The target was a type VI secretion protein from Pseudomonadota, with the sequence: MDFKLIALSSLLMLSISAASAQERPLLKNDLENFTLSYCLAQSDFGEILQQEAKAAVGAYVERGRYPAEAYEEAVQVVHDYLKRSYKSYTEGVQLTVMKCIDASQSNEIAAIRKRYLQKK

The starting design was a 94-residue minibinder: SDEDDALVAEFFGILLTAEEVDEPVAERLASIAKHLAPKLAREQERYAGELLSEDDKDAVGRLFFLASETDDDAEVERLVRTTWEVFARARAAA

The predicted pose of the binder on its target:
Amino acid sequence: MDFKLIALSSLLMLSISAASAQERPLLKNDLENFTLSYCLAQSDFGEILQQEAKAAVGAYVERGRYPAEAYEEAVQVVHDYLKRSYKSYTEGVQLTVMKCIDASQSNEIAAIRKRYLQKK
Amino acid sequence: SDEDDALVAEFFGILLTAEEVDEPVAERLASIAKHLAPKLAREQERYAGELLSEDDKDAVGRLFFLASETDDDAEVERLVRTTWEVFARARAAA
């Protein structure tokens, strides 16, 4: 079982479920989902996950309504989180999935979303 | 540089005039975009400001962003074909 794919799918499904009655807010989590997908795509998890993550990145940007600048700022948030040191009790584990989840749920991403609200 | 400016002008010249994008044309567009996507994004308004709606400019900007973020040549080629389709539809509507 690919728990990385399951965790990503569960996060996406929770986002979709939370917006199940939405009309336009289907795009509400685009920036957060882009951030998670981009973070996983930048990380060395193996070719299959990397290909899936890169495809998700493209899909969230192409279907998104934010200007390119929002995604550019989100990329910087990802790079900042990936530089952080997370302690793990398991030797050799860098907790990169946790870093990516934290980045996607970060106050920095929420601030970007507020600045670039799709008001058009 | 002057060379980059000429490449940007060539890129948009193709987008503004090409009636079809065959493989040699797509390869040429992709080769320019692979290294100049950020500059293409900055220069878009100069070449497409009267042709494209604001929504289409935003969509093209997102396509240039993706082109700048991928190292997959096939993806760059797909993105430039999609960009050309935006321009082609706008020309047809004008």

The site centered on target Val61 and Glu62, the loop following them, and helical residues including Phe34, Tyr38 and Tyr71. The binder met this mix of nonpolar surface, exposed backbone and charge mainly through its third helix, with support from the fourth. All complexes described here were modelled, and the binding outcomes were predicted from those models rather than measured.

The first mutant changed binder alanine 26 to valine and scored about level with the start. Neither side chain at this second-helix position kept a steady contact with the target. The pose shifted, however: binder Arg62 lost its hydrogen bonds to the backbone of target Val61 and Gly64 and settled against target Arg65, while binder Leu63 left target Glu62. The start remained the working design.

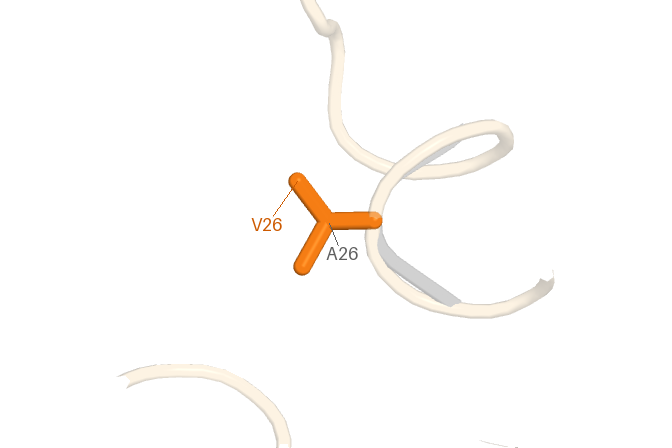
Binder alanine 26 to valine, with the old binder laid onto the new pose, the old side chain gray and the new one orange; target residues, blue in close-ups, were too distant to draw. These views use one predicted model apiece and draw its polar contacts as dashes; a bond that most other predictions lack is treated as absent in the text.

Mutating binder leucine 66 to glycine, in the third helix, made the modelled interaction much weaker. The leucine had rested on target Gly58, Val61 and Glu62, and the mutant could not be placed with confidence. Glycine probably left that patch uncovered and may also have loosened the helix.

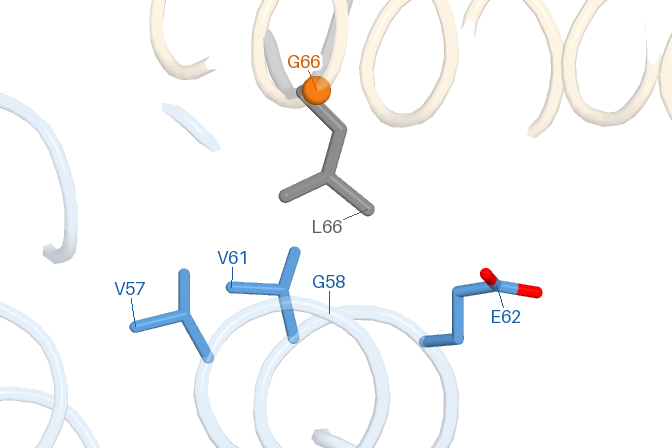
Binder leucine 66 to glycine, overlaid on the earlier pose with target Val57, Gly58, Val61 and Glu62.

With binder phenylalanine 65 changed to valine, computed binding dropped sharply. This third-helix ring had lain among target Phe34, Val61, Tyr71, Glu72 and Val75, whereas valine gave no reliable pose. A small, branched side chain presumably could not span such a broad, largely nonpolar pocket.

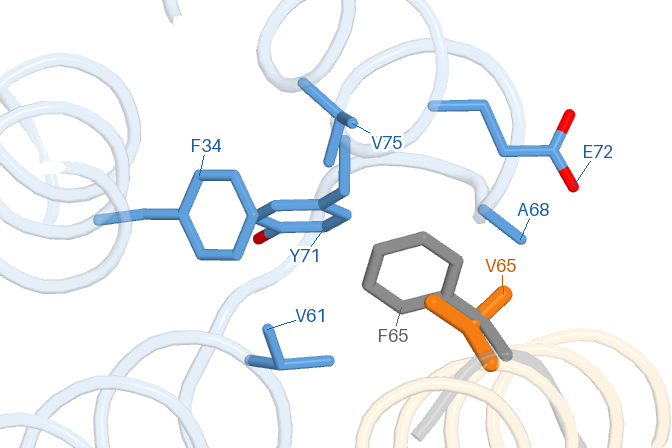
Binder phenylalanine 65 to valine, overlaid on the earlier pose with target Phe34, Val61, Tyr71 and Val75.

Binder aspartate 58 to glutamine was predicted to be helpful. The aspartate, also in the third helix, had made no lasting contact, but glutamine lay against Pro67 in the target loop. Its extra length and lack of charge likely suited the nonpolar proline ring. This mutant became the working design.

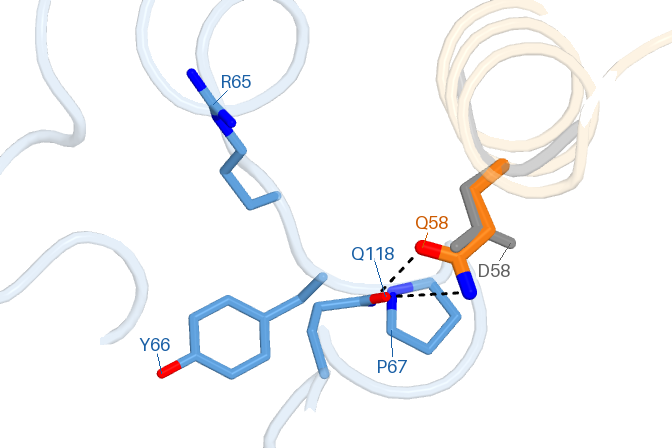
Binder aspartate 58 to glutamine beside target Arg65, Tyr66, Pro67 and Gln118, with the old binder laid onto the new pose.

A double mutant, binder arginine 62 to glutamate and glutamate 69 to alanine, scored far below the working design. From the third helix, Arg62 had hydrogen-bonded to the backbone of target Val61, Gly64 and Tyr66 and leaned on target Val61, Arg65 and Tyr71. Binder Glu69 had hydrogen-bonded to target Tyr38. No dependable pose remained. Glutamate cannot donate hydrogen bonds as arginine does, which offered a plausible cause, but the effects of the two mutations could not be separated.

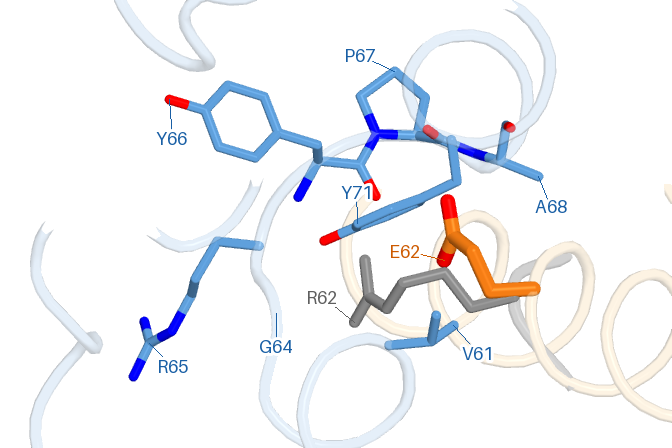
Binder arginine 62 to glutamate, overlaid on the earlier pose with target Val61, Gly64, Arg65, Tyr66 and Tyr71.

Changing binder leucine 52 to phenylalanine was predicted to be very harmful. The leucine sat in a loop with no steady hold on the target, yet the mutant's placement became uncertain. The contacts did not explain this result.

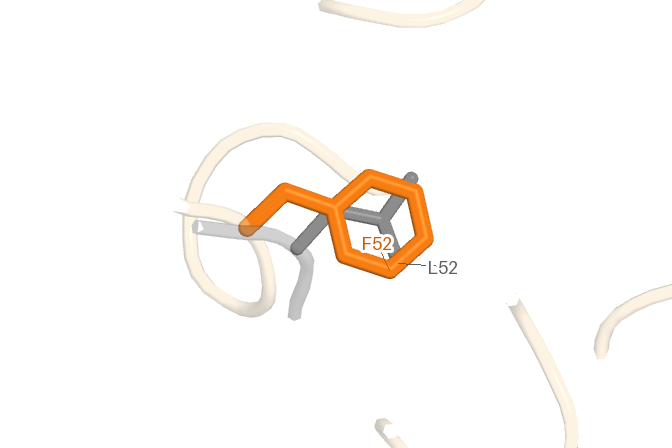
Binder leucine 52 to phenylalanine, overlaid on the earlier pose with no target residue near enough to draw.

Binder arginine 89 to tyrosine, in the fourth helix, sent computed binding steeply down. Arg89 had no consistent partner on the target, so no particular lost contact accounted for the drop or for the unreliable pose.

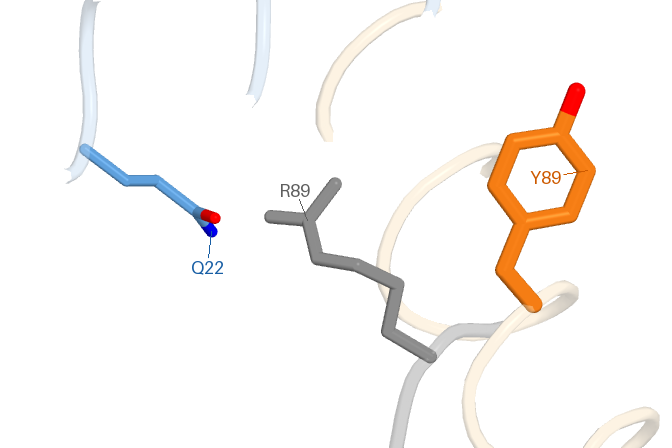
Binder arginine 89 to tyrosine, overlaid on the earlier pose with target Gln22.

When binder phenylalanine 65 was changed to aspartate, the modelled interaction became far weaker. The ring's packing around target Phe34, Val61 and Tyr71 gave way to an uncertain pose. Aspartate probably left the pocket underfilled, while also bringing a negative charge that would be costly to bury beside target Glu72.

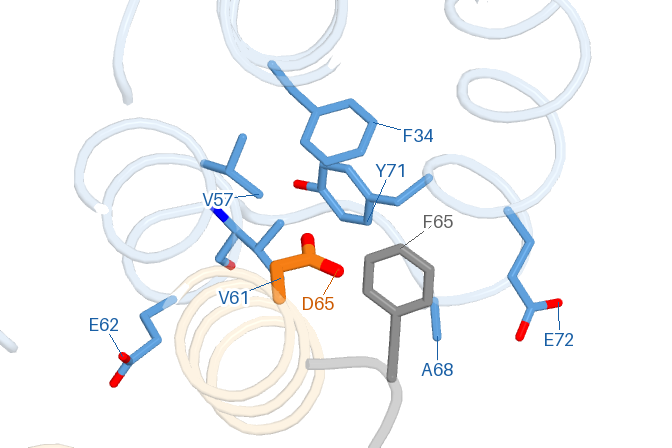
Binder phenylalanine 65 to aspartate, overlaid on the earlier pose with target Phe34, Val61, Tyr71 and Glu72.

Binder phenylalanine 65 to methionine scored far below the working design. Although methionine is long and nonpolar, it produced no trustworthy pose in place of the ring's contacts. This suggested that hydrophobicity alone was insufficient, and that a flexible chain was a poor substitute for a flat ring beside target Phe34 and Tyr71.

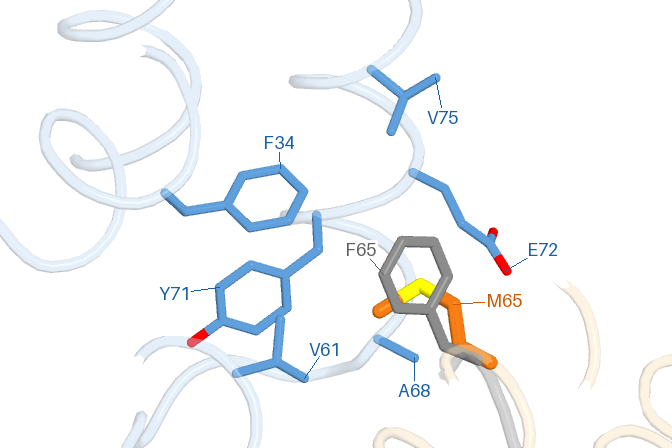
Binder phenylalanine 65 to methionine, overlaid on the earlier pose with target Phe34, Val61, Tyr71 and Val75.

Mutating binder arginine 78 to asparagine was predicted to be strongly harmful. The arginine had reached from the fourth helix to form a salt bridge with target Glu62, and the mutant complex was poorly defined. Short, neutral asparagine likely lacked both the reach and the charge to compensate a glutamate that also lay against binder Leu63 and Leu66.

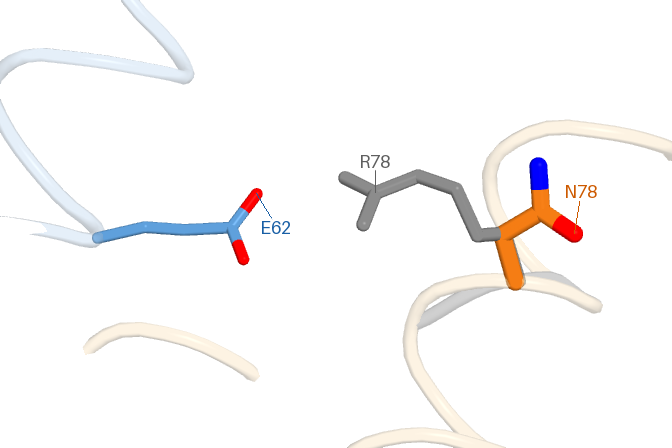
Binder arginine 78 to asparagine, overlaid on the earlier pose with target Glu62.

Changing binder glutamate 69 to aspartate lowered computed binding greatly. The glutamate had hydrogen-bonded to target Tyr38, while aspartate left the pose in doubt. With one methylene fewer, it may have held its charge near the tyrosine without offering either a good hydrogen bond or much nonpolar surface.

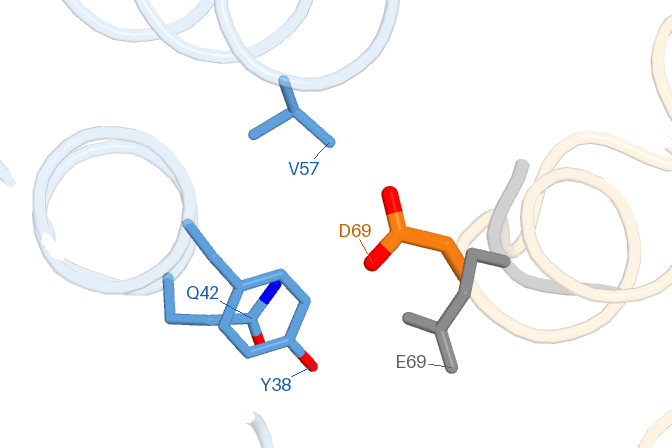
Binder glutamate 69 to aspartate, with target Tyr38, Gln42 and Val57.

Binder leucine 66 to valine weakened the modelled interaction. Leucine's fit over target Gly58, Val61 and Glu62 was replaced by an uncertain placement, though the penalty was milder than glycine's had been. Because target Gly58 has no side chain, the binder probably had to supply the reach here, and valine supplied only part of it.

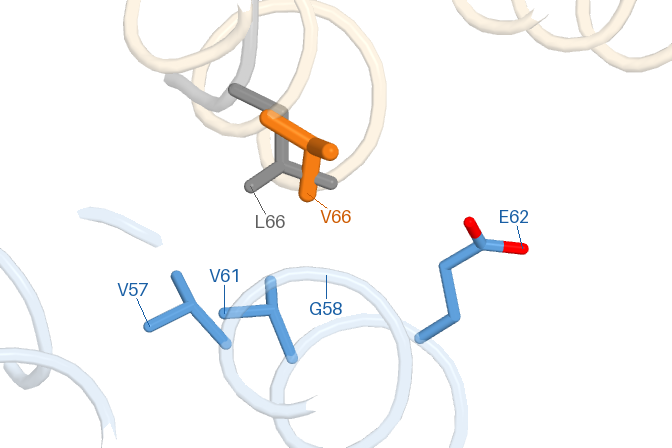
Binder leucine 66 to valine, with target Val57, Gly58, Val61 and Glu62.

The mutation of binder phenylalanine 65 to leucine was predicted to be very harmful. Even this bulky nonpolar residue gave no convincing pose at the pocket lined by target Phe34 and Tyr71. Together with valine, aspartate and methionine, it pointed to a need for the ring's size and aromatic shape. The working design still differed from the start only by Gln58.

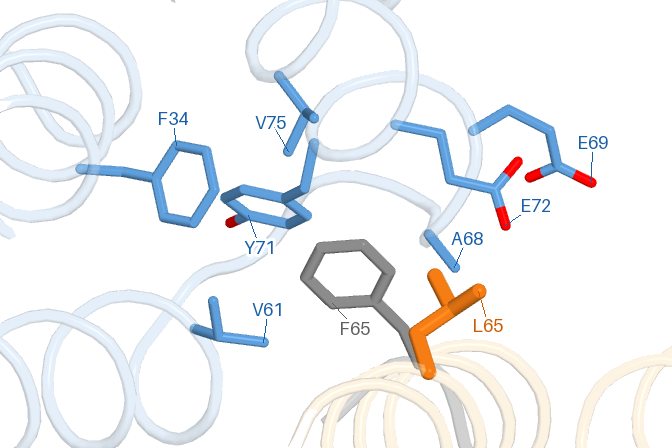
Binder phenylalanine 65 to leucine, overlaid on the earlier pose with target Phe34, Val61, Tyr71 and Val75.

A double mutant, binder valine 25 to isoleucine and alanine 41 to arginine, scored far above the working design. Both positions lay in the second helix, and neither had been in steady contact with the target. That stayed true of Ile25, but Arg41 rested on target Ala68 and formed a salt bridge with target Glu72. Binder Phe65 meanwhile lost touch with target Val75. The new charge pair was the more visible explanation, although neither mutation was tested alone and Ile25 could have acted within the binder. Both were carried forward.

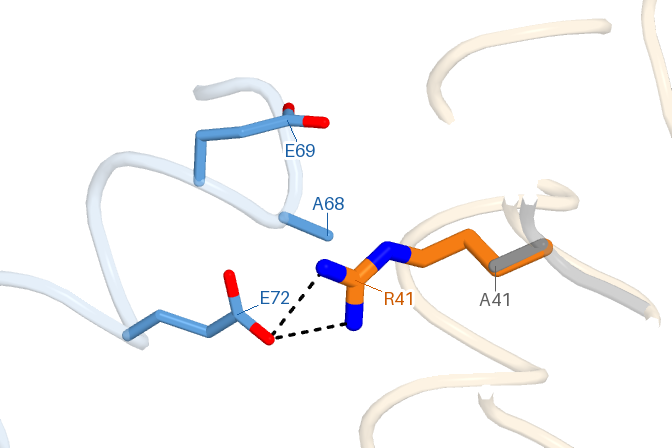
Binder alanine 41 to arginine beside target Ala68, Glu69 and Glu72, with the old binder laid onto the new pose.

With binder arginine 62 changed to valine, computed binding went down heavily. The arginine had hydrogen-bonded to the backbone of target Val61, Gly64 and Tyr66 and lain against target Tyr71, and without it the pose was unreliable. This single mutation isolated the importance of Arg62, most likely because valine had neither the length nor the side-chain donors to engage the loop.

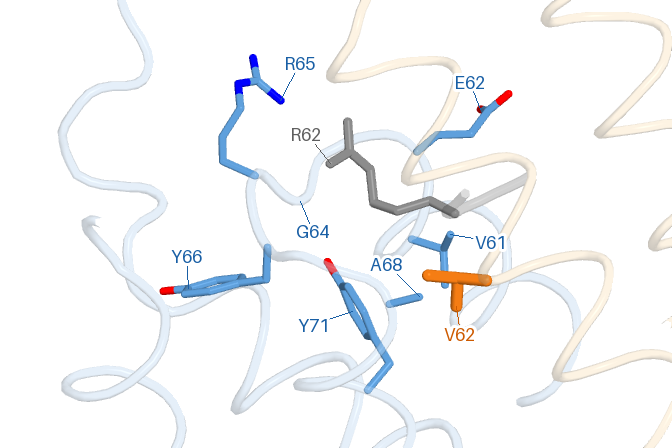
Binder arginine 62 to valine, with target Val61, Gly64, Tyr66 and Tyr71.

Binder glutamine 58 to arginine was predicted to be harmless, with no clear gain. Arginine touched target Pro67 as glutamine had, suggesting that the methylene groups common to both mattered more than a positive charge. The working design kept Gln58.

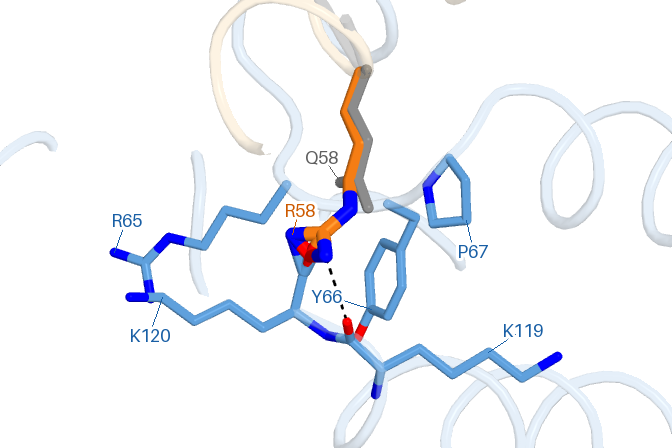
Binder glutamine 58 to arginine, with target Arg65, Tyr66, Pro67, Lys119 and Lys120.

Changing binder glutamate 69 to isoleucine made the modelled interaction stronger. The hydrogen bond to target Tyr38 was exchanged for packing against the same residue. Elsewhere, binder Arg41 added a salt bridge to target Glu69, binder Asp71 formed one with target Lys54, and binder Phe65 regained target Val75. Binder Arg62 stopped packing against target Gly64 but kept its hydrogen bond there. Set beside the aspartate result, this suggested that Tyr38 was better served by a nonpolar neighbor than an acidic one, although the wider adjustments may have contributed. The mutation was kept.

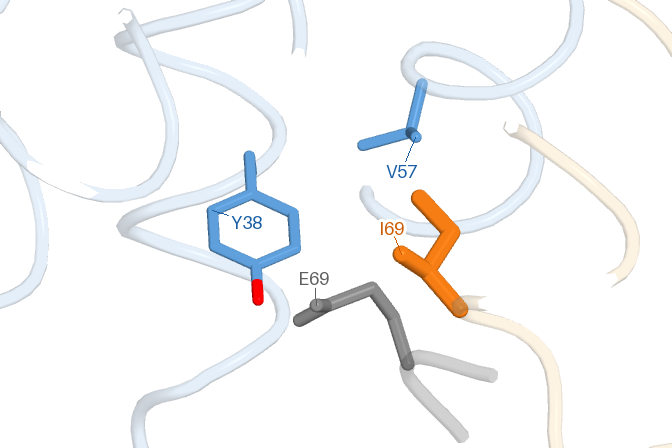
Binder glutamate 69 to isoleucine, with target Tyr38 and Val57.

The best design overall carried Ile25, Arg41, Gln58 and Ile69, had a confidently predicted interface, and scored far above the start: SDEDDALVAEFFGILLTAEEVDEPIAERLASIAKHLAPKLRREQERYAGELLSEDDKQAVGRLFFLASITDDDAEVERLVRTTWEVFARARAAA

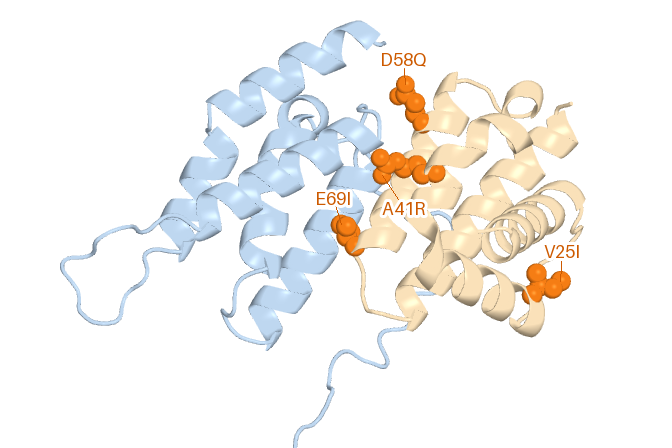
The whole final complex, with the target pale blue, the binder pale orange and the side chains that differ from the start as orange spheres.

Taken together, the predictions favored an interface built on the binder's third helix. Its core was an arginine at 62 to hydrogen-bond with the backbone of target Val61, Gly64 and Tyr66, a phenylalanine at 65 to fill the pocket by target Phe34 and Tyr71, and a leucine at 66 to reach over target Gly58. From the fourth helix, a long, positive side chain at 78 paired with target Glu62.

Around that core, the models preferred glutamine or arginine at binder position 58 against target Pro67, and isoleucine at binder position 69 against target Tyr38. They also favored binder Arg41, tested only alongside Ile25, facing target Glu69 and Glu72. Salt bridges from binder Asp55 and Asp71 to target Lys120 and Lys54, respectively, appeared in the final model but were never probed by mutation. The predictions argued against shortening the core side chains, giving up the ring at binder position 65, or placing aspartate at binder position 69. They also disfavored aromatic replacements for binder Leu52 and Arg89, so a position without steady target contact was not necessarily free to change.